The target is NADH dehydrogenase [ubiquinone] 1 alpha subcomplex subunit 2.

Target sequence: MAARALKFPSHLKELRIHLCQKSPASQGVRDFIEKSYVDLKKTNPSTPILIRECSGVNPKVWARFEMGRESSVSLDGLKMDQVSSSINTLVQQR

Starting antibody Fv, numbered sequentially along each chain: VH: EVQLVQSGAEVKKPGSSVKVSCKASGGRFGFSYVSWVRQAPGQGLEWMGVILAIGGDKDYAQKFQGRVTITADESTSTAYMELSSLRSEDTAVYYCARRALFSEKDGVPYWGQGTLVTVSS VL: NFMLTQPHSVSESPGKTVTISCTRSSGDIEGAYVQWYQQRPGSAPTTVIYRNDERPSGVPDRFSGSIDSSSNSASLTISGLKTEDEADYYCQSQDVSTDVRVFGGGTKLTVL

Here is the predicted structure of the unmutated complex.
Amino acid sequence: MAARALKFPSHLKELRIHLCQKSPASQGVRDFIEKSYVDLKKTNPSTPILIRECSGVNPKVWARFEMGRESSVSLDGLKMDQVSSSINTLVQQR
Amino acid sequence: EVQLVQSGAEVKKPGSSVKVSCKASGGRFGFSYVSWVRQAPGQGLEWMGVILAIGGDKDYAQKFQGRVTITADESTSTAYMELSSLRSEDTAVYYCARRALFSEKDGVPYWGQGTLVTVSS
Amino acid sequence: NFMLTQPHSVSESPGKTVTISCTRSSGDIEGAYVQWYQQRPGSAPTTVIYRNDERPSGVPDRFSGSIDSSSNSASLTISGLKTEDEADYYCQSQDVSTDVRVFGGGTKLTVL
């Protein structure tokens, strides 16, 4: 399902998405951002969604929660729908 | 071709605020980062902050936190930087710089022409 | 955060080659892209190198960028120097864990 429906929990303070501009490993992440970022941001206007294009990195997403707690998950090689599911699972962690 | 046109020079008194605009033409404004960078007379480039034009996510240099506000209006393809509580040491040329995401051609940072802000009593 | 250190000035004769260094104080230089900007007196900066070693359209191939992970530095190399290359040059990189951009202090290139 499209990420536009996902409402982030209030204890999520920041989402950071790392990807490579060109690599095949990041294609699903690039597709996810191009298709879903606008609706996700509209649904969650107060939660920063930061996009980091980095040389040679495999794609990864970080969630920062209350009290500075962070978790991450690899997005390496995932298709767009798998990226969406992984982000959903990550942001729902306590 | 990407062009960034900034608002004109301003003369301000200490304690006041200034709001500089940066209008982009060409390329995809929404999926781009717009940075604000200033340069005091005879000095180097100093990064002030950045905004992702779509969605409005932003970050500021610690030095300016609390005094700077960066915004973007996607409908007019314009970014803004407002600096409050101006002091004489804020006299500088203020630049915007834009880099598009997901584009090899538009991934080049392009710079506005600069806006001179003079703070004097 | 980190600092980017450049020499304050360099000079060289027309036709020669100059290299301007940009050393990162902490974190790996390879972890983020490095850009190089040229600024002539009275003008806005322009990009001469982005993504470590790529040239924007219209920038001559005598401008090149490189990364040296062993010295944790980036370099801008200008071969075949021309008097029009006389300018200030800035490197810039990013903290990948935040959105903070960092500029080097700048290098004044004099072509004598």
């Amino acid at each position: 399902m499209a990420a536009r429906a996902l409402k982030f929990p209030s204890h999520l303070k920041e989402l950071r998405i790392h990807l490579c501009q060109k690599s095949p490993a990041s294609q699903g992440v690039r597709d996810f951002i191009e298709k879903s970022y606008v609706d996700l941001k509209k649904t969650n206007p107060s939660t920063p969604i930061l996009i980091r294009e980095c040389s040679g990195v495999n794609p990864k997403v970080w969630a920062r929660f209350e009290m500075g707690r962070e978790s991450s998950v690899s997005l390496d090689g995932l298709k767009m729908d798998q990226v969406s599911s992984s982000i959903n699972t990550l942001v729902q962690q306590r | 071709e990407v062009q960034l046109v900034q608002s004109g020079a301003e003369v301000k008194k200490p304690g006041s605020s200034v709001k500089v605009s940066c209008k982009a033409s060409g390329g995809r404004f929404g999926f781009s980062y717009v940075s604000w960078v200033r340069q005091a007379p005879g000095q180097g480039l100093e990064w002030m902050g950045v905004i992702l034009a779509i969605g409005g996510d932003k970050d500021y240099a610690q030095k300016f936190q609390g005094r700077v506000t960066i915004t973007a209006d996607e409908s007019t393809s314009t970014a803004y930087m407002e600096l409050s509580s101006l002091r004489s040491e804020d006299t500088a040329v203020y630049y915007c710089a834009r880099r598009a995401l997901f584009s090899e051609k538009d991934g080049v940072p392009y710079w506005g022409q600069g806006t001179l802000v003079t703070v004097s009593s | 955060n980190f600092m980017l250190t450049q020499p304050h000035s360099v000079s060289e004769s027309p036709g020669k080659t100059v290299t301007i260094s940009c050393t990162r104080s902490s974190g790996d230089i390879e972890g983020a892209y490095v850009q190089w900007y040229q600024q002539r007196p009275g003008s806005a900066p322009t990009t001469v190198i982005y993504r470590n070693d790529e040239r924007p359209s219209g920038v001559p191939d005598r401008f090149s960028g490189s990364i040296d992970s062993s010295s944790n530095s980036a370099s801008l190399t200008i071969s075949g120097l021309k008097t029009e290359d006389e300018a200030d040059y800035y490197c810039q990189s990013q903290d990948v864990s935040t959105d903070v951009r960092v500029f080097g202090g700048g290098t004044k290139l004099t072509v004598l």

Every structure and outcome here is a computed view of the interface, not a laboratory measurement.

## Trial 1: Heavy 52 and 101

Q: Heavy L52 rests against target Y37, and heavy L101 against target I51 and E53. What do L52D and L101K do together?

A: The pair is computed to be strongly unfavorable, so the starting design remains the current lead. No reliable binding arrangement emerges. Putting charges into hydrophobic contacts is probably costly, though neither change is tested alone.

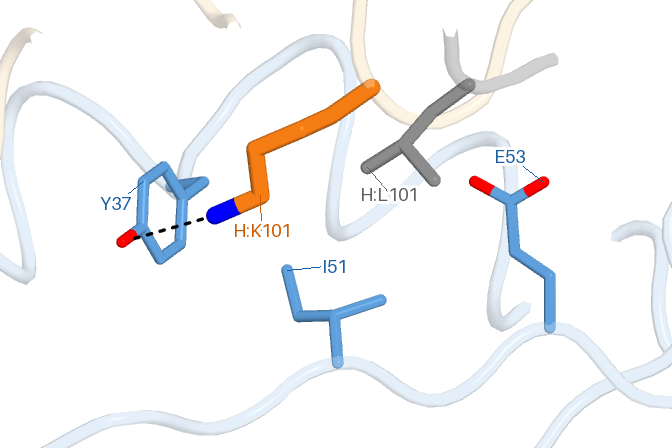
Heavy L101K with target Y37, I51 and E53, showing the old side chain in gray, the new in orange and the target in blue. Here and below, any dashes link polar atoms that lie close in one sampled model; the text follows the consensus of the predictions, so the two can differ.

## Trial 2: Light 97

Q: Light S97, in CDR-L3, makes no consistent contact with the target. How does S97E fare?

A: It is computed to be favorable and joins the current lead. The backbone of light E97 hydrogen-bonds to target R52, and its negative side chain may suit that arginine's surroundings.

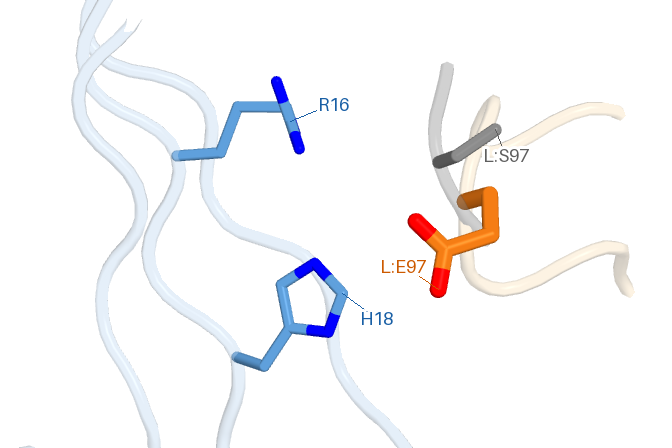
Light S97E with target R16 and H18.

## Trial 3: Light 33

Q: Light Y33, in CDR-L1, lies against target Q21 and S55. What follows from Y33R?

A: This change is computed to be unfavorable and is dropped. The arginine contacts target Q21 and C54 and hydrogen-bonds to target S55 and the E53 backbone. Those bonds may not repay the loss of a rigid ring against the target's loops.

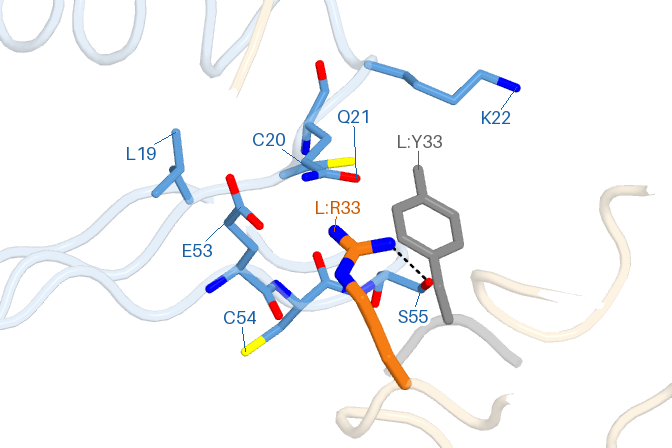
Light Y33R with target Q21, E53, C54 and S55.

## Trial 4: Light 97 and 98

Q: Light E97 bonds to target R52 through its backbone, while light T98 grazes that arginine. What about E97Y with T98Y?

A: Together they are computed to be unfavorable, and neither is kept. Light Y97 only brushes target R52, light Y98 finds no lasting partner, and light Q94 loses its bond to target E53. The bulky rings may displace CDR-L3.

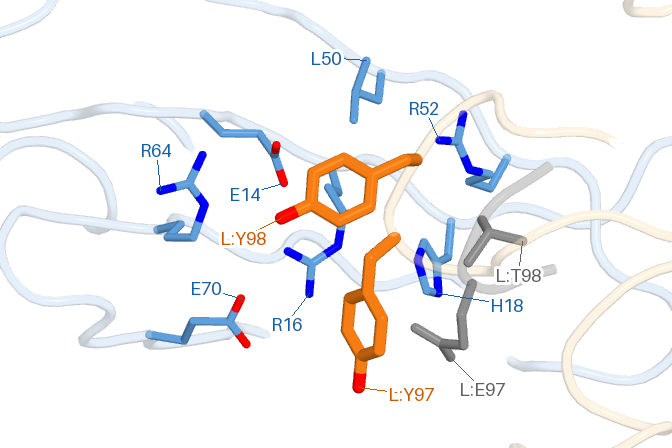
Light E97Y and T98Y with target residues including R16, H18 and R52.

## Trial 5: Light 31 and 94

Q: Light G31 shares a backbone-to-backbone hydrogen bond with target S55, and light Q94 bonds to the target E53 backbone. What happens with G31E and Q94D?

A: The result is computed to be roughly neutral, and the current lead stands. Light E31 keeps the backbone bond, which needs no particular side chain. Light D94 loses contact, suggesting that the glutamine's bond contributes little.

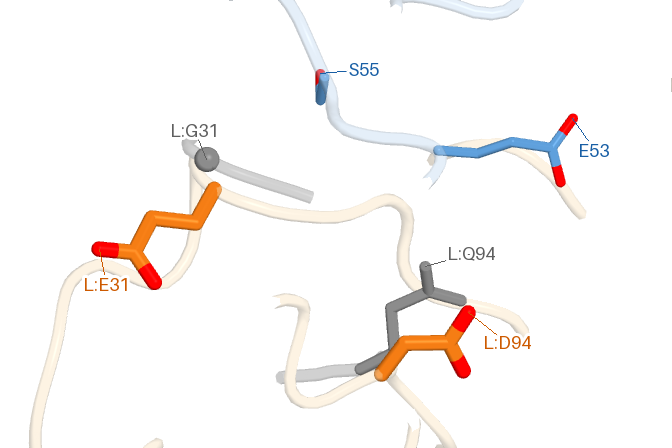
Light G31E and Q94D with target E53 and S55.

## Trial 6: Heavy 54 and light 99

Q: Heavy I54 touches target Y37 and V38, and light D99 forms a salt bridge with target R52. How do heavy I54V and light D99N fare?

A: The combination is computed to be favorable, and both carry forward. Heavy V54 lets go of target V38 but stays against Y37, with a backbone hydrogen bond to it. Light N99 still touches target R52, without the salt bridge. Valine may fit the helix more easily, but either change could be responsible.

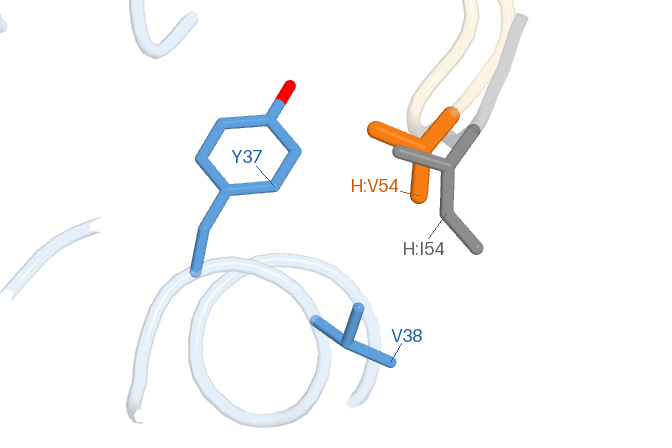
Heavy I54V with target Y37 and V38.

## Trial 7: Heavy 33

Q: Heavy Y33, in CDR-H1, hydrogen-bonds to the backbone of target I51. What does Y33A do?

A: Alanine is computed to be unfavorable, so tyrosine stays. The short side chain has no stable target contact, and the salt bridge from heavy R28 to target E34 disappears. Removing the ring probably leaves a gap beside the target strand.

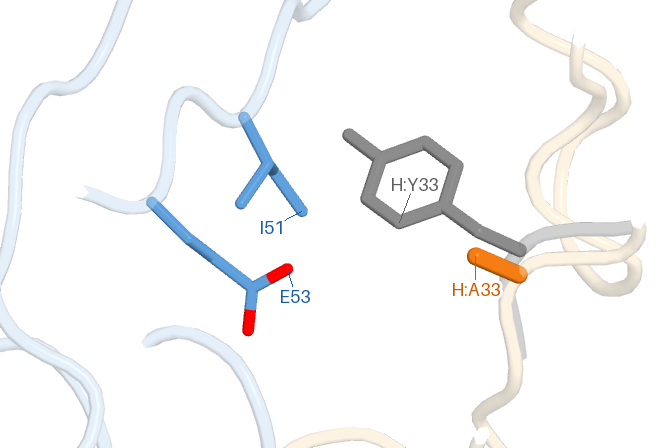
Heavy Y33A with target I51 and E53.

## Trial 8: Heavy 52

Q: Heavy L52, in CDR-H2, leans on target Y37. How does L52V compare?

A: It is computed to be unfavorable and is set aside. Valine still reaches target Y37, but heavy R28 loses its bridge to target E34, even as other packing appears. Leucine's extra reach may seat the binder better against the helix.

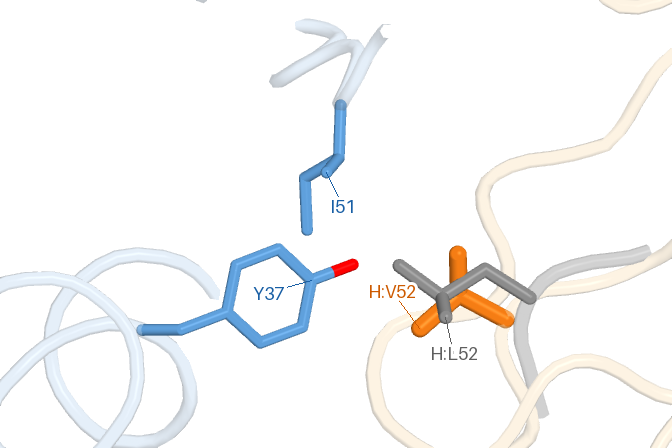
Heavy L52V with target Y37 and I51.

## Trial 9: Light 32

Q: Light A32 only skims target S55. What is the effect of A32Y?

A: The effect is computed to be unfavorable, and alanine remains. Tyrosine meets target C54, but backbone hydrogen bonds from light E30 to target S55 and from light E97 to target R52 vanish. The ring may push the light-chain loops out of position.

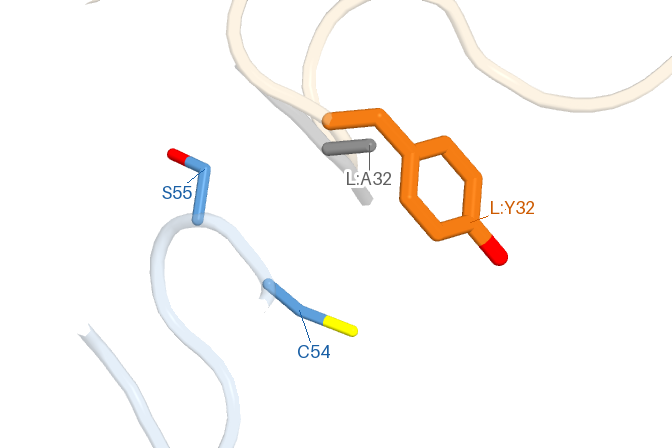
Light A32Y with target C54 and S55.

## Trial 10: Heavy 31

Q: Heavy F31 nestles among target helix residues I33, E34, Y37 and V38. What comes of F31H?

A: Histidine is computed to be unfavorable and is not adopted. It trades that broad packing for a hydrogen bond to the target E34 backbone. This largely hydrophobic patch appears to prefer a nonpolar ring.

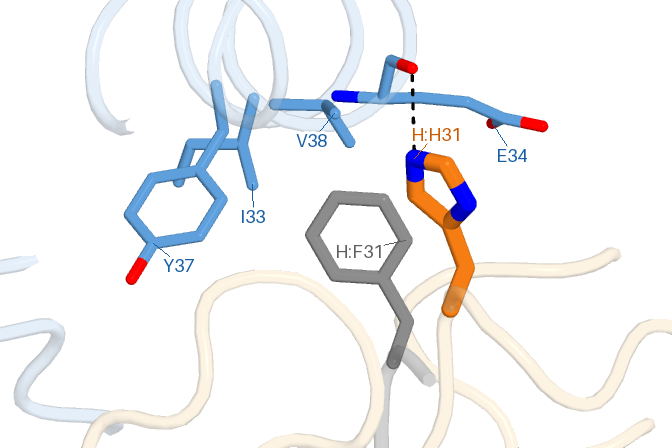
Heavy F31H with target I33, E34, Y37 and V38.

## Trial 11: Heavy 99 and light 98

Q: Heavy R99, in CDR-H3, forms a salt bridge with target E53, and light T98 brushes target R52. What about heavy R99N with light T98Q?

A: This pair is computed to be strongly unfavorable and is discarded. Heavy N99 offers target E53 only a hydrogen bond, light Q98 stays marginal, and bonds to target E34 and S55 are lost elsewhere. The missing positive charge is a likely cause, though it is not isolated.

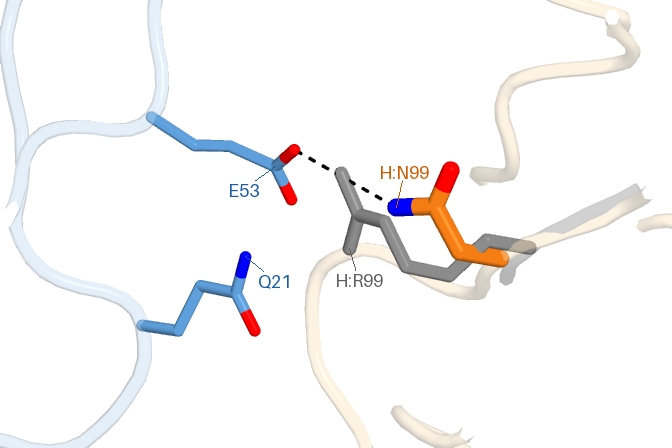
Heavy R99N with target Q21 and E53.

## Trial 12: Heavy 52 and 101

Q: Heavy L52 contacts target Y37, and heavy L101 contacts target I51. How do L52E and L101F fare?

A: They are computed to be strongly unfavorable, so both leucines stay. Heavy E52 touches and hydrogen-bonds to target Y37, while heavy F101 meets target I33 and Y37. Heavy D57 loses its bond to target Y37, and heavy D59 its bridge to target R52. Added charge, added bulk or both may disturb CDR-H2.

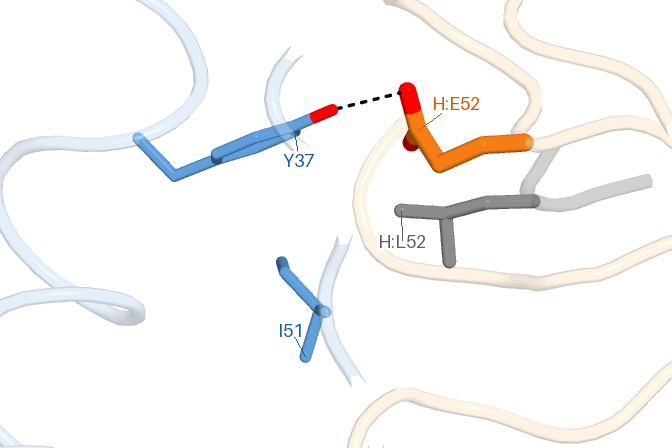
Heavy L52E with target Y37 and I51.

## Trial 13: Light 94

Q: Light Q94 hydrogen-bonds to the target E53 backbone. What does Q94N do?

A: The change is computed to be about neutral, leaving the current lead in place. The shorter amide loses contact. As in trial 5, this bond seems dispensable.

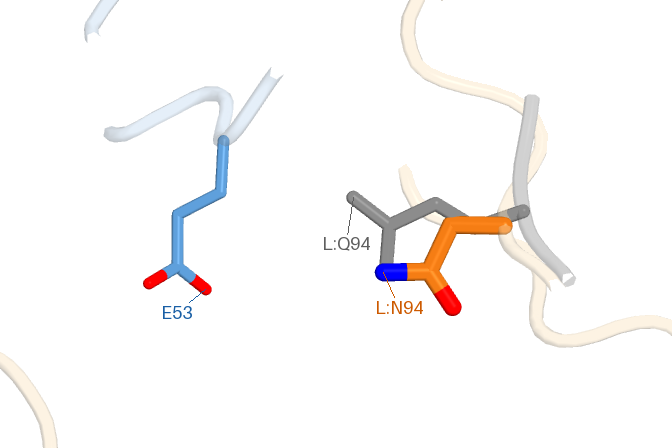
Light Q94N with target E53.

## Trial 14: Heavy 33

Q: Heavy Y33 bonds to the target I51 backbone through its hydroxyl. What happens with Y33F?

A: Phenylalanine is computed to be favorable and enters the current lead. It gives up the hydrogen bond and settles against target I51 and E53. Taken with heavy Y33A, this suggests that the ring matters more than the hydroxyl.

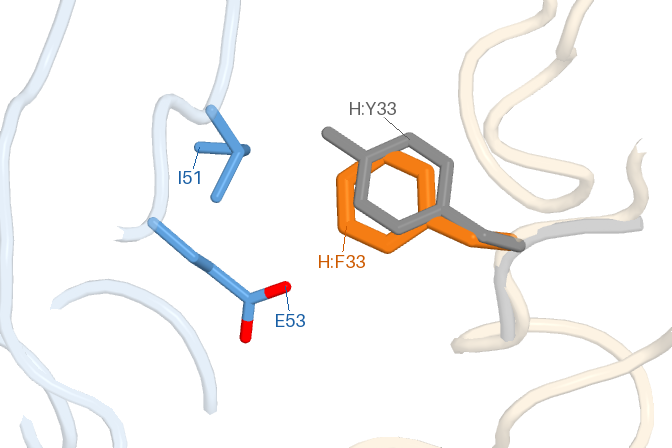
Heavy Y33F with target I51 and E53.

## Trial 15: Heavy 55 and 102

Q: Heavy G55 grazes target Y37 and K41, while heavy F102 lies against target R30, I33 and E34. What follows from G55V with F102I?

A: The pairing is computed to be strongly unfavorable, and neither change is retained. Heavy V55 presses on target Y37 and K41, and heavy I102 no longer reaches target R30. Heavy F31, F33 and D57 lose contact with target Y37 and I51 and the K41 salt bridge, respectively. Crowding in CDR-H2, loss of the CDR-H3 ring or both could explain this.

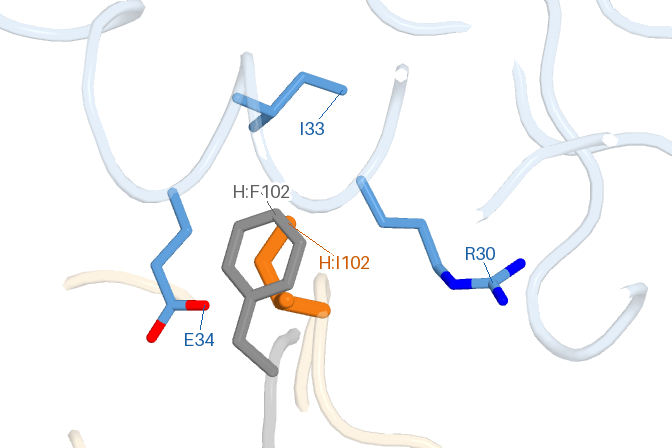
Heavy F102I with target R30, I33 and E34.

## The best design

The best of the series carries heavy Y33F and I54V with light S97E and D99N, and is computed to be far more favorable than the start.

Its sequence: VH: EVQLVQSGAEVKKPGSSVKVSCKASGGRFGFSFVSWVRQAPGQGLEWMGVILAVGGDKDYAQKFQGRVTITADESTSTAYMELSSLRSEDTAVYYCARRALFSEKDGVPYWGQGTLVTVSS VL: NFMLTQPHSVSESPGKTVTISCTRSSGDIEGAYVQWYQQRPGSAPTTVIYRNDERPSGVPDRFSGSIDSSSNSASLTISGLKTEDEADYYCQSQDVETNVRVFGGGTKLTVL

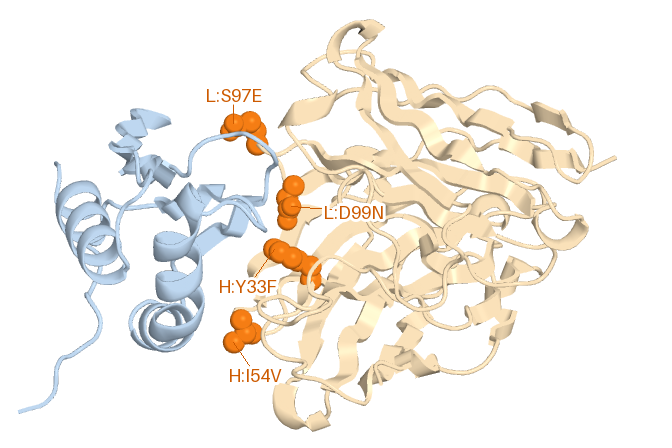
The final complex, with the target pale blue, the binder pale orange and side chains that differ from the start as orange spheres.

## What this target wants

Against the target helix, the predictions favor nonpolar side chains: phenylalanine at heavy 31 and leucine at heavy 52. Paired changes also point, less firmly, to heavy V54, G55, L101 and F102. Beside target I51 and E53, heavy 33 does best with a plain aromatic ring.

Around this core, the favored design pairs charges: heavy R99 with target E53, heavy R28 with target E34, heavy D57 with target K41, heavy D59 with target R52 and light E54 with target K22. It also places light Y33 against the target's loops, and light E97 and N99 near target R52.

The predictions argue against charge at heavy 52 (tested only in pairs), bulk at light 32, and tyrosines at light 97 and 98 together. They also disfavor trading aromatic packing for hydrogen bonds at heavy 31 or light 33.